Side-chain edits in a minibinder against Rubrerythrin-2

The target is Rubrerythrin-2 from Clostridium, and the sequence used may represent one domain of the protein. The site is a mainly helical surface with an adjoining loop, where nonpolar side chains lie among acidic and polar ones.

Target sequence: MSVKNAMTVDFLSSAYGGESMAHMRYTIWGDSAEKDGYPNIARLFRGIAYAEWCHAKNHFNVLNEQLGDKTVAAGAIFGHTNIVENLQGAIDGELHEIDQMYPVYLETAKFQNESDAQRSFHYALEAEKIHAKMFKDAQDMAKQQKDISDETIYVCPICGFTEIGDNVENCPVCGAKKDIFKSF

Starting binder, 65 residues: DYEESAEILMSVKDDEEKVEAGKKLLKKYPGNNKFLILLIYAVGKVPFNKEAAELTKEAFKLLKQ

The predicted pose of the binder on its target:
Amino acid sequence: MSVKNAMTVDFLSSAYGGESMAHMRYTIWGDSAEKDGYPNIARLFRGIAYAEWCHAKNHFNVLNEQLGDKTVAAGAIFGHTNIVENLQGAIDGELHEIDQMYPVYLETAKFQNESDAQRSFHYALEAEKIHAKMFKDAQDMAKQQKDISDETIYVCPICGFTEIGDNVENCPVCGAKKDIFKSF
Amino acid sequence: DYEESAEILMSVKDDEEKVEAGKKLLKKYPGNNKFLILLIYAVGKVPFNKEAAELTKEAFKLLKQ
Repeated sequence: MSVKNAMTVDFLSSAYGGESMAHMRYTIWGDSAEKDGYPNIARLFRGIAYAEWCHAKNHFNVLNEQLGDKTVAAGAIFGHTNIVENLQGAIDGELHEIDQMYPVYLETAKFQNESDAQRSFHYALEAEKIHAKMFKDAQDMAKQQKDISDETIYVCPICGFTEIGDNVENCPVCGAKKDIFKSF
Repeated sequence: DYEESAEILMSVKDDEEKVEAGKKLLKKYPGNNKFLILLIYAVGKVPFNKEAAELTKEAFKLLKQ
């Protein structure tokens, strides 16, 4: 269903921009982690980069036929340094999304009765809570010059739910069966 | 009026100035639901700003009353 309210259209656009940049940032930081000798943290970055792609795609699809060009503005984090600092950037970005951006966007969509936008923002918000903890745990390991677990990382392509290891039958965020999860 | 105040708030380019203006305007229009929505819209676009986050939380609390 098409989004009707201009505020929610603008917030979807900004979320699309932010998630697209997060996807790119995490791809770049994943390559850096691999070069730095942290192949499992690299897989974490790449898995979560895919989750951000899923978030951006969901936001894009809710925008439907917002035809024509438009300027999209979103907050961004830049930096390409050591693994601990890159993980700090990831933590900061996820916390901004959890504590500021998505709460505002989700509550606005709820108030405006924009159900598709509500679902898109909700999926992203719940996944980001998981991502923030995973990045923090990875940073704690990297501070000790240790990599994280070599267990497979699974990502739900519907909502971006991410886990290390095969621990769920259904995605706890969106309910999708694990059969469709992507492995990293 | 609140519509004019909201337009001015949206036009503020500096994020810190926008948040400070939003704080003052919230005190001026705390019971005006239309203004509260416009405030959330304007300030909700300010990235990486704890004061903006708190301001939007306050505005939503008032809006839900």

All structures and outcomes here are computed, so every change in binding is a prediction and none is a measurement.

In the starting model, binder helix 3 lies against target Met7, Asp10, Phe11 and Phe111. The following loop, binder residues 46 to 49, meets target Gly75, Ile77, His96 and Gln100, and helix 4 runs along target Gln100, Val104, Glu107 and Phe111. Each trial edits the current lead, meaning the best binder so far, and is compared with it.

Trial 1. The pair p.Pro47Lys + p.Phe48Trp is predicted to diminish binding greatly. In the starting binder, both residues rest on target Gly75, and Phe48 also contacts target Ile77 and His96, with backbone hydrogen bonds to His96 and Gln100. The edited binder cannot be placed reliably on the target. A looser loop or an oversized ring could be responsible, but the two effects cannot be separated. The starting design remains the current lead.

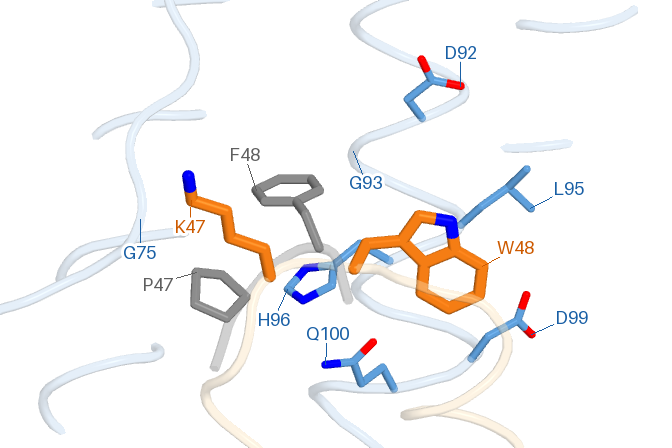
The p.Pro47Lys + p.Phe48Trp edits near target Gly75, His96 and Gln100, with old side chains in gray, new ones in orange and target residues in blue. These views use one predicted model apiece and draw its polar contacts as dashes; some don't hold up in repeat predictions, and the text doesn't count them.

Trial 2. The edit p.Lys50Pro comes out ahead in the prediction and is carried forward. Binder position 50, at the start of helix 4, makes no lasting target contact with either side chain, but nearby binder Phe48 gains a contact with target Ala76. Proline is often well suited to the first turn of a helix, and it may act indirectly by steadying the preceding loop.

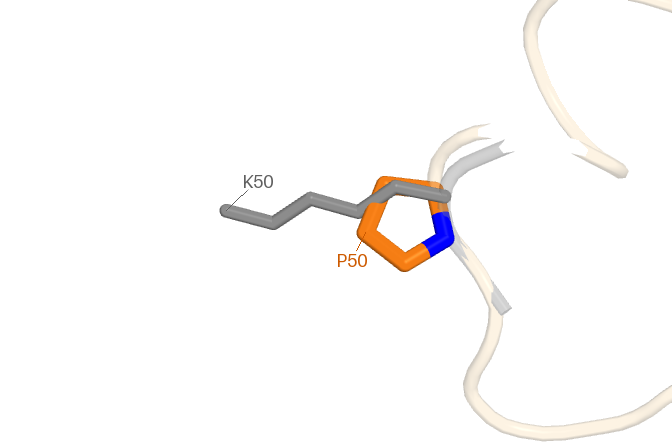
The p.Lys50Pro edit, with no target residue near enough to be drawn.

Trial 3. With p.Lys45His + p.Asn49Ser, the design falls far behind in the prediction, and both edits are dropped. Binder Lys45 in helix 3 forms a salt bridge with target Asp10 and lies against Phe11, while binder Asn49 has a backbone hydrogen bond to target Gln100. The variant gives no dependable model of the complex, so the contacts cannot show which edit does the damage.

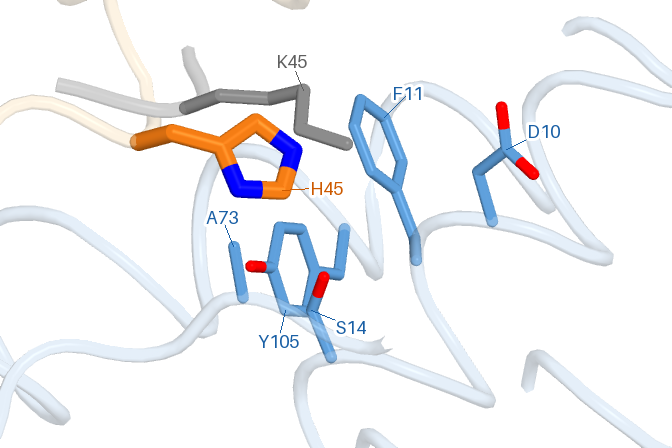
The p.Lys45His edit beside target Asp10, Phe11, Ser14 and Tyr105.

Trial 4. The combination p.Tyr41Met + p.Pro47Leu is predicted to diminish binding sharply and is discarded. In helix 3, binder Tyr41 covers target Met7, Asp10 and Phe11 and hydrogen bonds to Asp10, while binder Pro47 touches target Gly75. No trustworthy arrangement emerges after the edits. Methionine removes a ring and its hydroxyl, and leucine frees the loop backbone; either or both may matter.

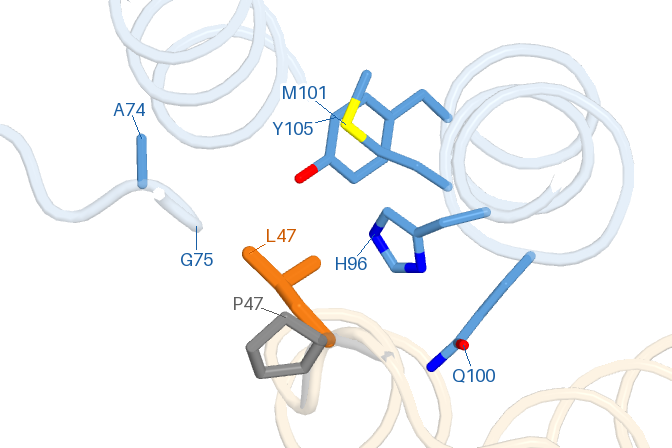
The p.Pro47Leu edit near target Ala74, Gly75, His96 and Gln100.

Trial 5. The edit p.Gly44Asp comes out behind in the prediction, so glycine stays. Binder Gly44 in helix 3 only grazes target Val104 and Tyr105, whereas aspartate contacts target Phe11 and Tyr105 and hydrogen bonds to the latter. The cost of stripping water from a carboxylate between aromatic rings probably outweighs the added bond.

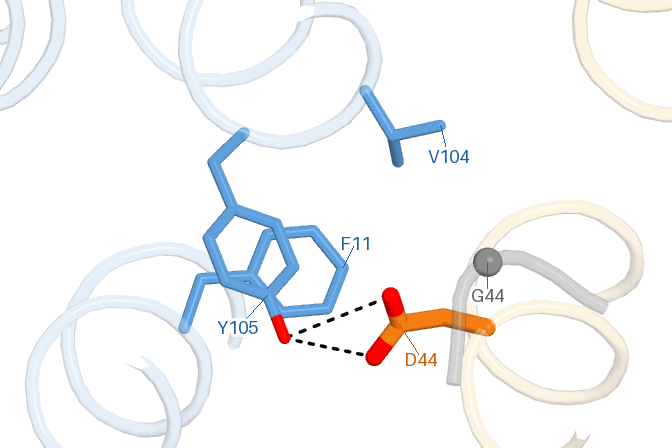
The p.Gly44Asp edit among target Phe11, Val104 and Tyr105.

Trial 6. With p.Tyr41Phe, predicted binding is essentially unchanged, and the current lead keeps tyrosine. Phenylalanine retains the contacts with target Met7, Asp10 and Phe11 but cannot hydrogen bond to Asp10. This suggests that the tyrosine hydroxyl adds little in this design, perhaps because water serves the aspartate about as well.

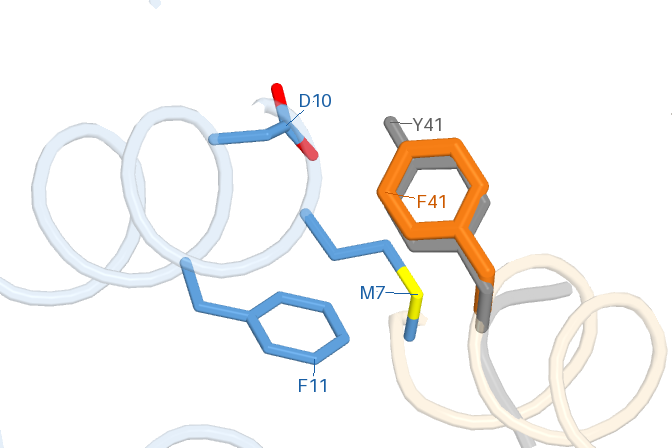
The p.Tyr41Phe edit against target Met7, Asp10 and Phe11.

Trial 7. The loop edit p.Val46Lys is predicted to diminish binding by a wide margin and is not kept. Binder Val46 makes a backbone hydrogen bond to target Gln100, and the lysine variant has no well-defined position on the target. Since lysine could in principle make the same bond, the branched valine may be helping to shape the loop, or a charge may be poorly tolerated here.

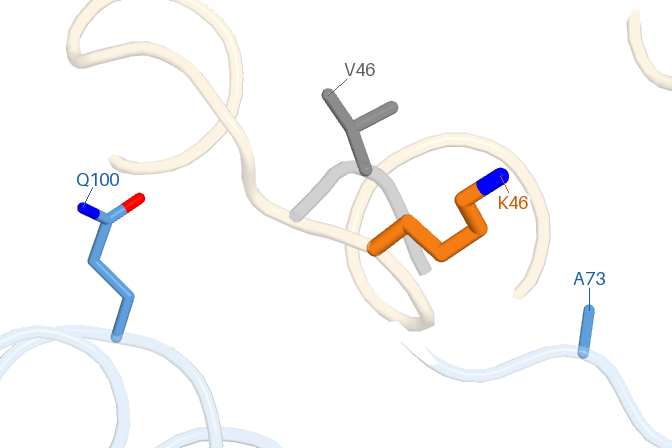
The p.Val46Lys edit with target Ala73 and Gln100.

Trial 8. The helix 4 edit p.Ala52Ser comes out level in the prediction and is not adopted. Alanine hardly reaches target Gln100, whereas serine hydrogen bonds to it. The binder also shifts, bringing its Met10 onto target Ala6 and Met7 and its Lys34 onto target Phe111. In exchange, binder Ile37 leaves target Met7, binder Pro47 leaves target Gly75, and binder Val46 loses its backbone bond to target Gln100. The gains and losses appear to cancel.

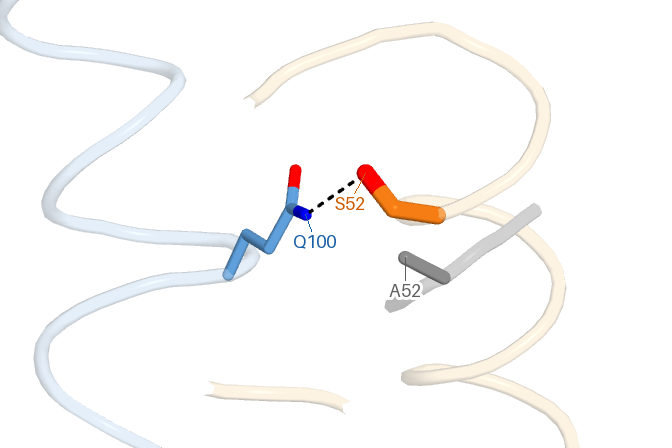
The p.Ala52Ser edit next to target Gln100.

Trial 9. With p.Phe48Gln, the design comes out far behind in the prediction, and phenylalanine is retained. Binder Phe48 nestles against target Gly75, Ala76, Ile77 and His96, with backbone hydrogen bonds to His96 and Gln100. With glutamine, the complex cannot be modelled with confidence. This single edit suggests that the ring anchors the loop in a way that a flexible polar amide cannot.

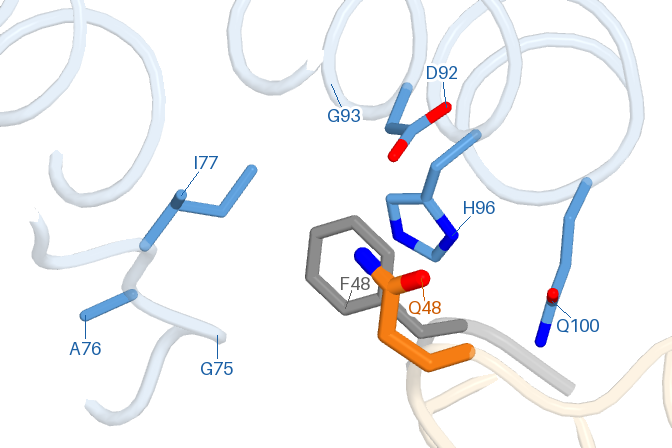
The p.Phe48Gln edit near target Gly75, Ala76, Ile77 and His96.

Trial 10. The edit p.Lys45Leu is predicted to boost binding greatly and enters the current lead. Leucine gives up the salt bridge with target Asp10 while keeping the contact with target Phe11, which binder Tyr41 no longer touches. Lost contacts alone do not explain such a gain. A likely reading is that leucine suits the aromatic surface better, and that the salt bridge does not repay the cost of partly burying a flexible, charged lysine.

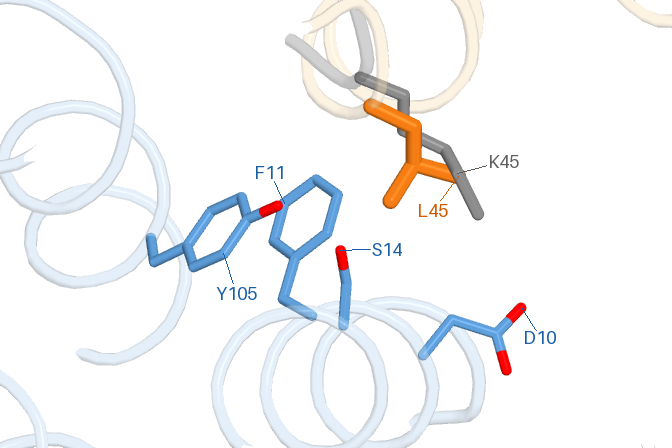
The p.Lys45Leu edit beside target Asp10, Phe11, Ser14 and Tyr105.

Trial 11. The pair p.Tyr41His + p.Pro47Phe comes out ahead in the prediction, and both edits are carried forward. Binder His41 keeps tyrosine's contacts with target Met7 and Asp10, including the hydrogen bond, and also reaches Phe11. Where proline touches only target Gly75, binder Phe47 spreads across Ala73, Ala74, Gly75 and His96. Binder Gly44 also gains a backbone hydrogen bond to target Tyr105. Broader coverage of the target loop plausibly helps, but this trial cannot divide the credit.

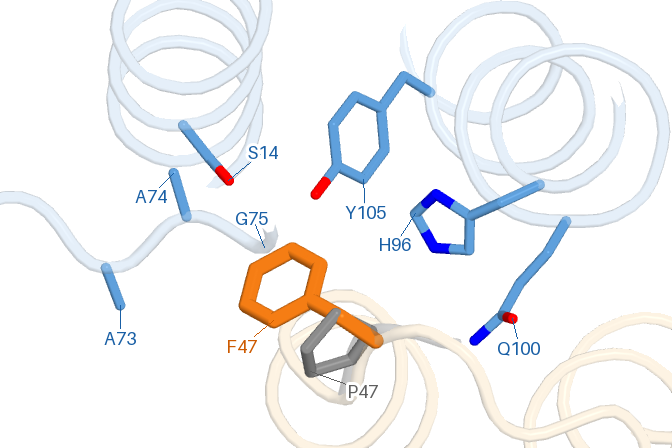
The p.Pro47Phe edit near target Ala73, Ala74, Gly75 and His96.

Trial 12. The helix 3 edit p.Asn33Arg leaves predicted binding about the same and is set aside. Asparagine has no persistent contact with the target, and arginine merely brushes target Phe111. The position seems too peripheral for the extra length to count.

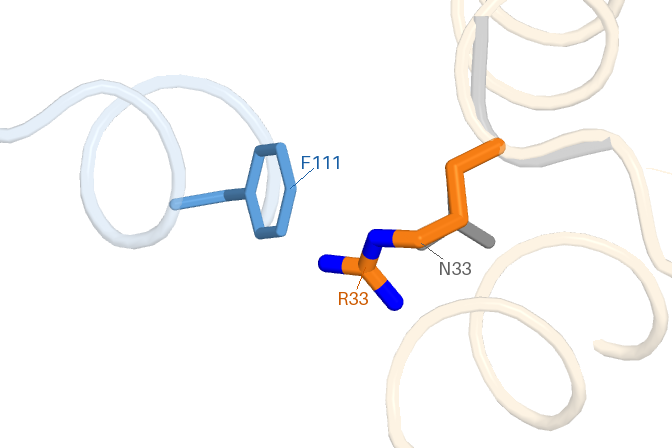
The p.Asn33Arg edit with target Phe111.

Trial 13. The edit p.Phe60Arg is predicted to diminish binding severely and is rejected. In the current lead, Phe60 of helix 4 lies on target Glu107 and Thr108. Arginine instead meets target Pro103 and Glu107, without forming a salt bridge. Binder Ile40 loses contact with target Met7, and the backbone bonds from binder Gly44 to target Tyr105 and from binder Phe48 to target Gln100 disappear. A charged group at this packing position apparently unsettles distant parts of the interface.

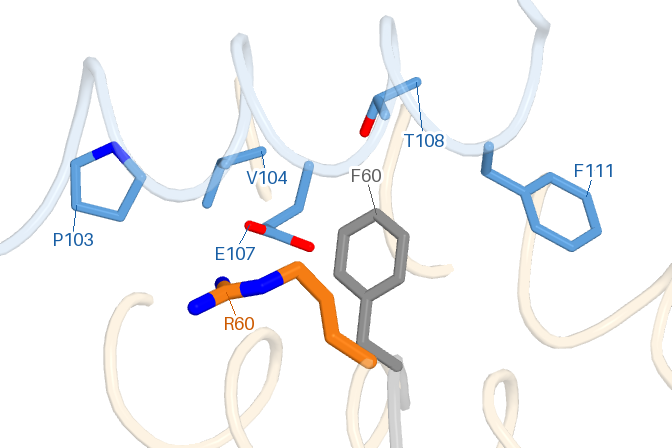
The p.Phe60Arg edit among target Pro103, Val104, Glu107 and Thr108.

Trial 14. The reversion p.His41Tyr comes out behind in the prediction, so histidine stays. Both rings contact target Met7, Asp10 and Phe11 and hydrogen bond to Asp10, leaving the difference unexplained by contacts. The comparison does isolate a contribution from histidine when binder Leu45 and Phe47 are present, possibly because its smaller ring fits more easily.

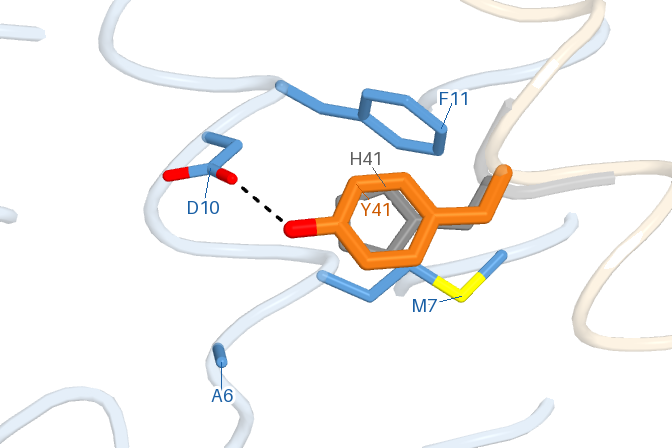
The p.His41Tyr edit against target Ala6, Met7, Asp10 and Phe11.

Trial 15. With p.Gly22Ala, the prediction is about even, and the current lead stands. Neither residue at this position in binder helix 2 engages the target consistently. Alanine generally favors a helix more than glycine does, but any such effect is not evident in the outcome.

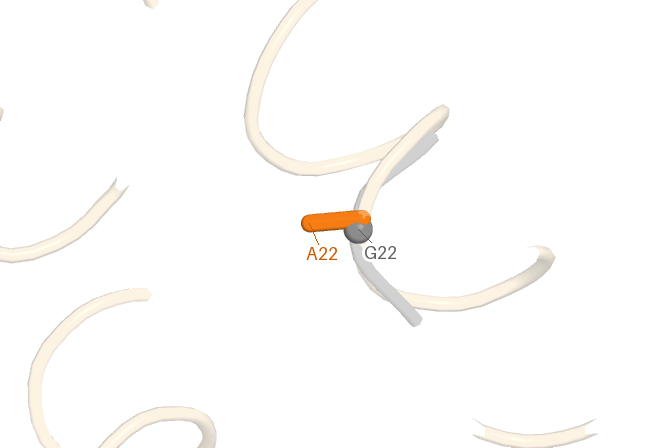
The p.Gly22Ala edit, with no target residue within drawing distance.

Trial 16. The combination p.Gly22Ala + p.Phe60Leu makes no appreciable difference to predicted binding and is not kept. Binder position 22 again stays out of the interface. Binder Leu60 contacts target Val104 and Glu107 in place of Glu107 and Thr108, while target Phe11 exchanges its contact with binder His41 for one with Ile40. Because p.Gly22Ala is neutral alone, position 60 appears to need nonpolar bulk more than an aromatic ring.

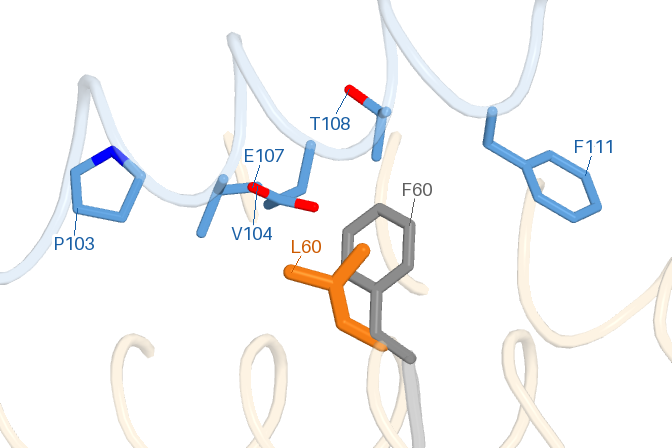
The p.Phe60Leu edit among target Val104, Glu107, Thr108 and Phe111.

Trial 17. The helix 4 pair p.Leu63Tyr + p.Lys64Ala is predicted to diminish binding and is dropped. Tyrosine, like leucine, rests on target Phe111, but alanine loses both the packing and the salt bridge that binder Lys64 makes with target Glu107. That loss is a plausible cause, although a poorer fit of tyrosine cannot be excluded.

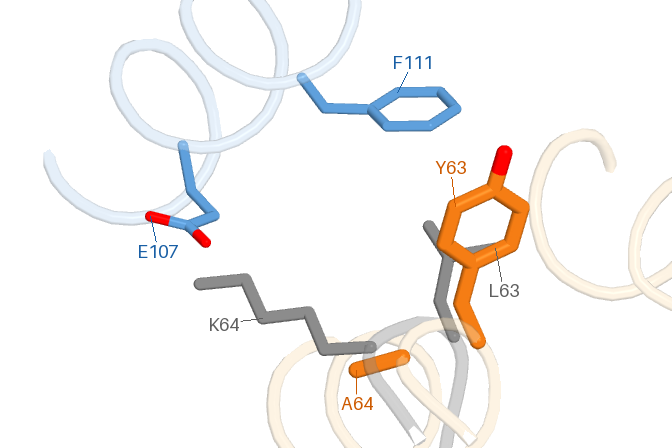
The p.Leu63Tyr + p.Lys64Ala edits beside target Glu107 and Phe111.

The best design overall is the one from trial 11, which carries p.Tyr41His + p.Lys45Leu + p.Pro47Phe + p.Lys50Pro. It comes out far ahead of the starting binder in the prediction, and its interface is modelled with confidence.

Final binder: DYEESAEILMSVKDDEEKVEAGKKLLKKYPGNNKFLILLIHAVGLVFFNPEAAELTKEAFKLLKQ

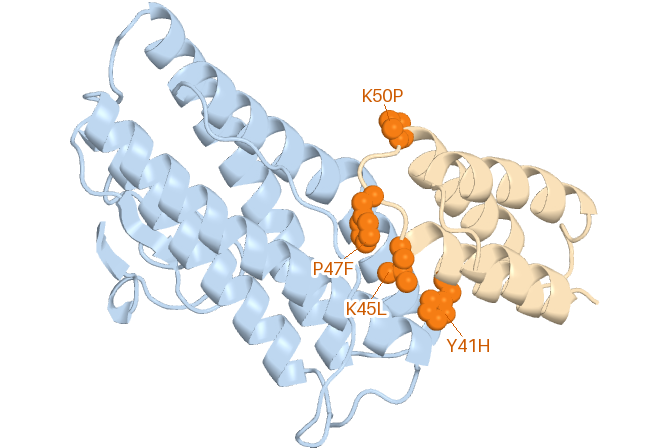
The whole final complex, with the target in pale blue, the binder in pale orange and the side chains that differ from the start as orange spheres.

Against this target, the predictions favor two helices with largely nonpolar contact faces, joined by a loop bearing aromatic rings. On binder helix 3, they favor leucine at 45 against target Phe11, and histidine over tyrosine at 41, beside target Met7 and Asp10. Glycine is preferred to aspartate at 44. Binder Ile37 and Ile40 also cover target Met7, though no trial varies them.

In the binder loop, the favored arrangement has Phe48 against target Gly75 to Ile77 and His96, with backbone hydrogen bonds linking Val46, Phe48 and Asn49 to target Gln100. Binder Phe47 extends the coverage to target Ala73 and Ala74, although its own contribution is not isolated, and Pro50 helps without lasting target contact. On helix 4, the predictions accept phenylalanine or leucine at 60 and favor keeping Leu63 and Lys64 together, facing target Phe111 and Glu107 respectively.

The predictions argue against aspartate at binder position 44, lysine at 45 or 46, glutamine at 48 and arginine at 60. At these central positions, nonpolar fit appears to count for more than an opportunity for a salt bridge or side-chain hydrogen bond.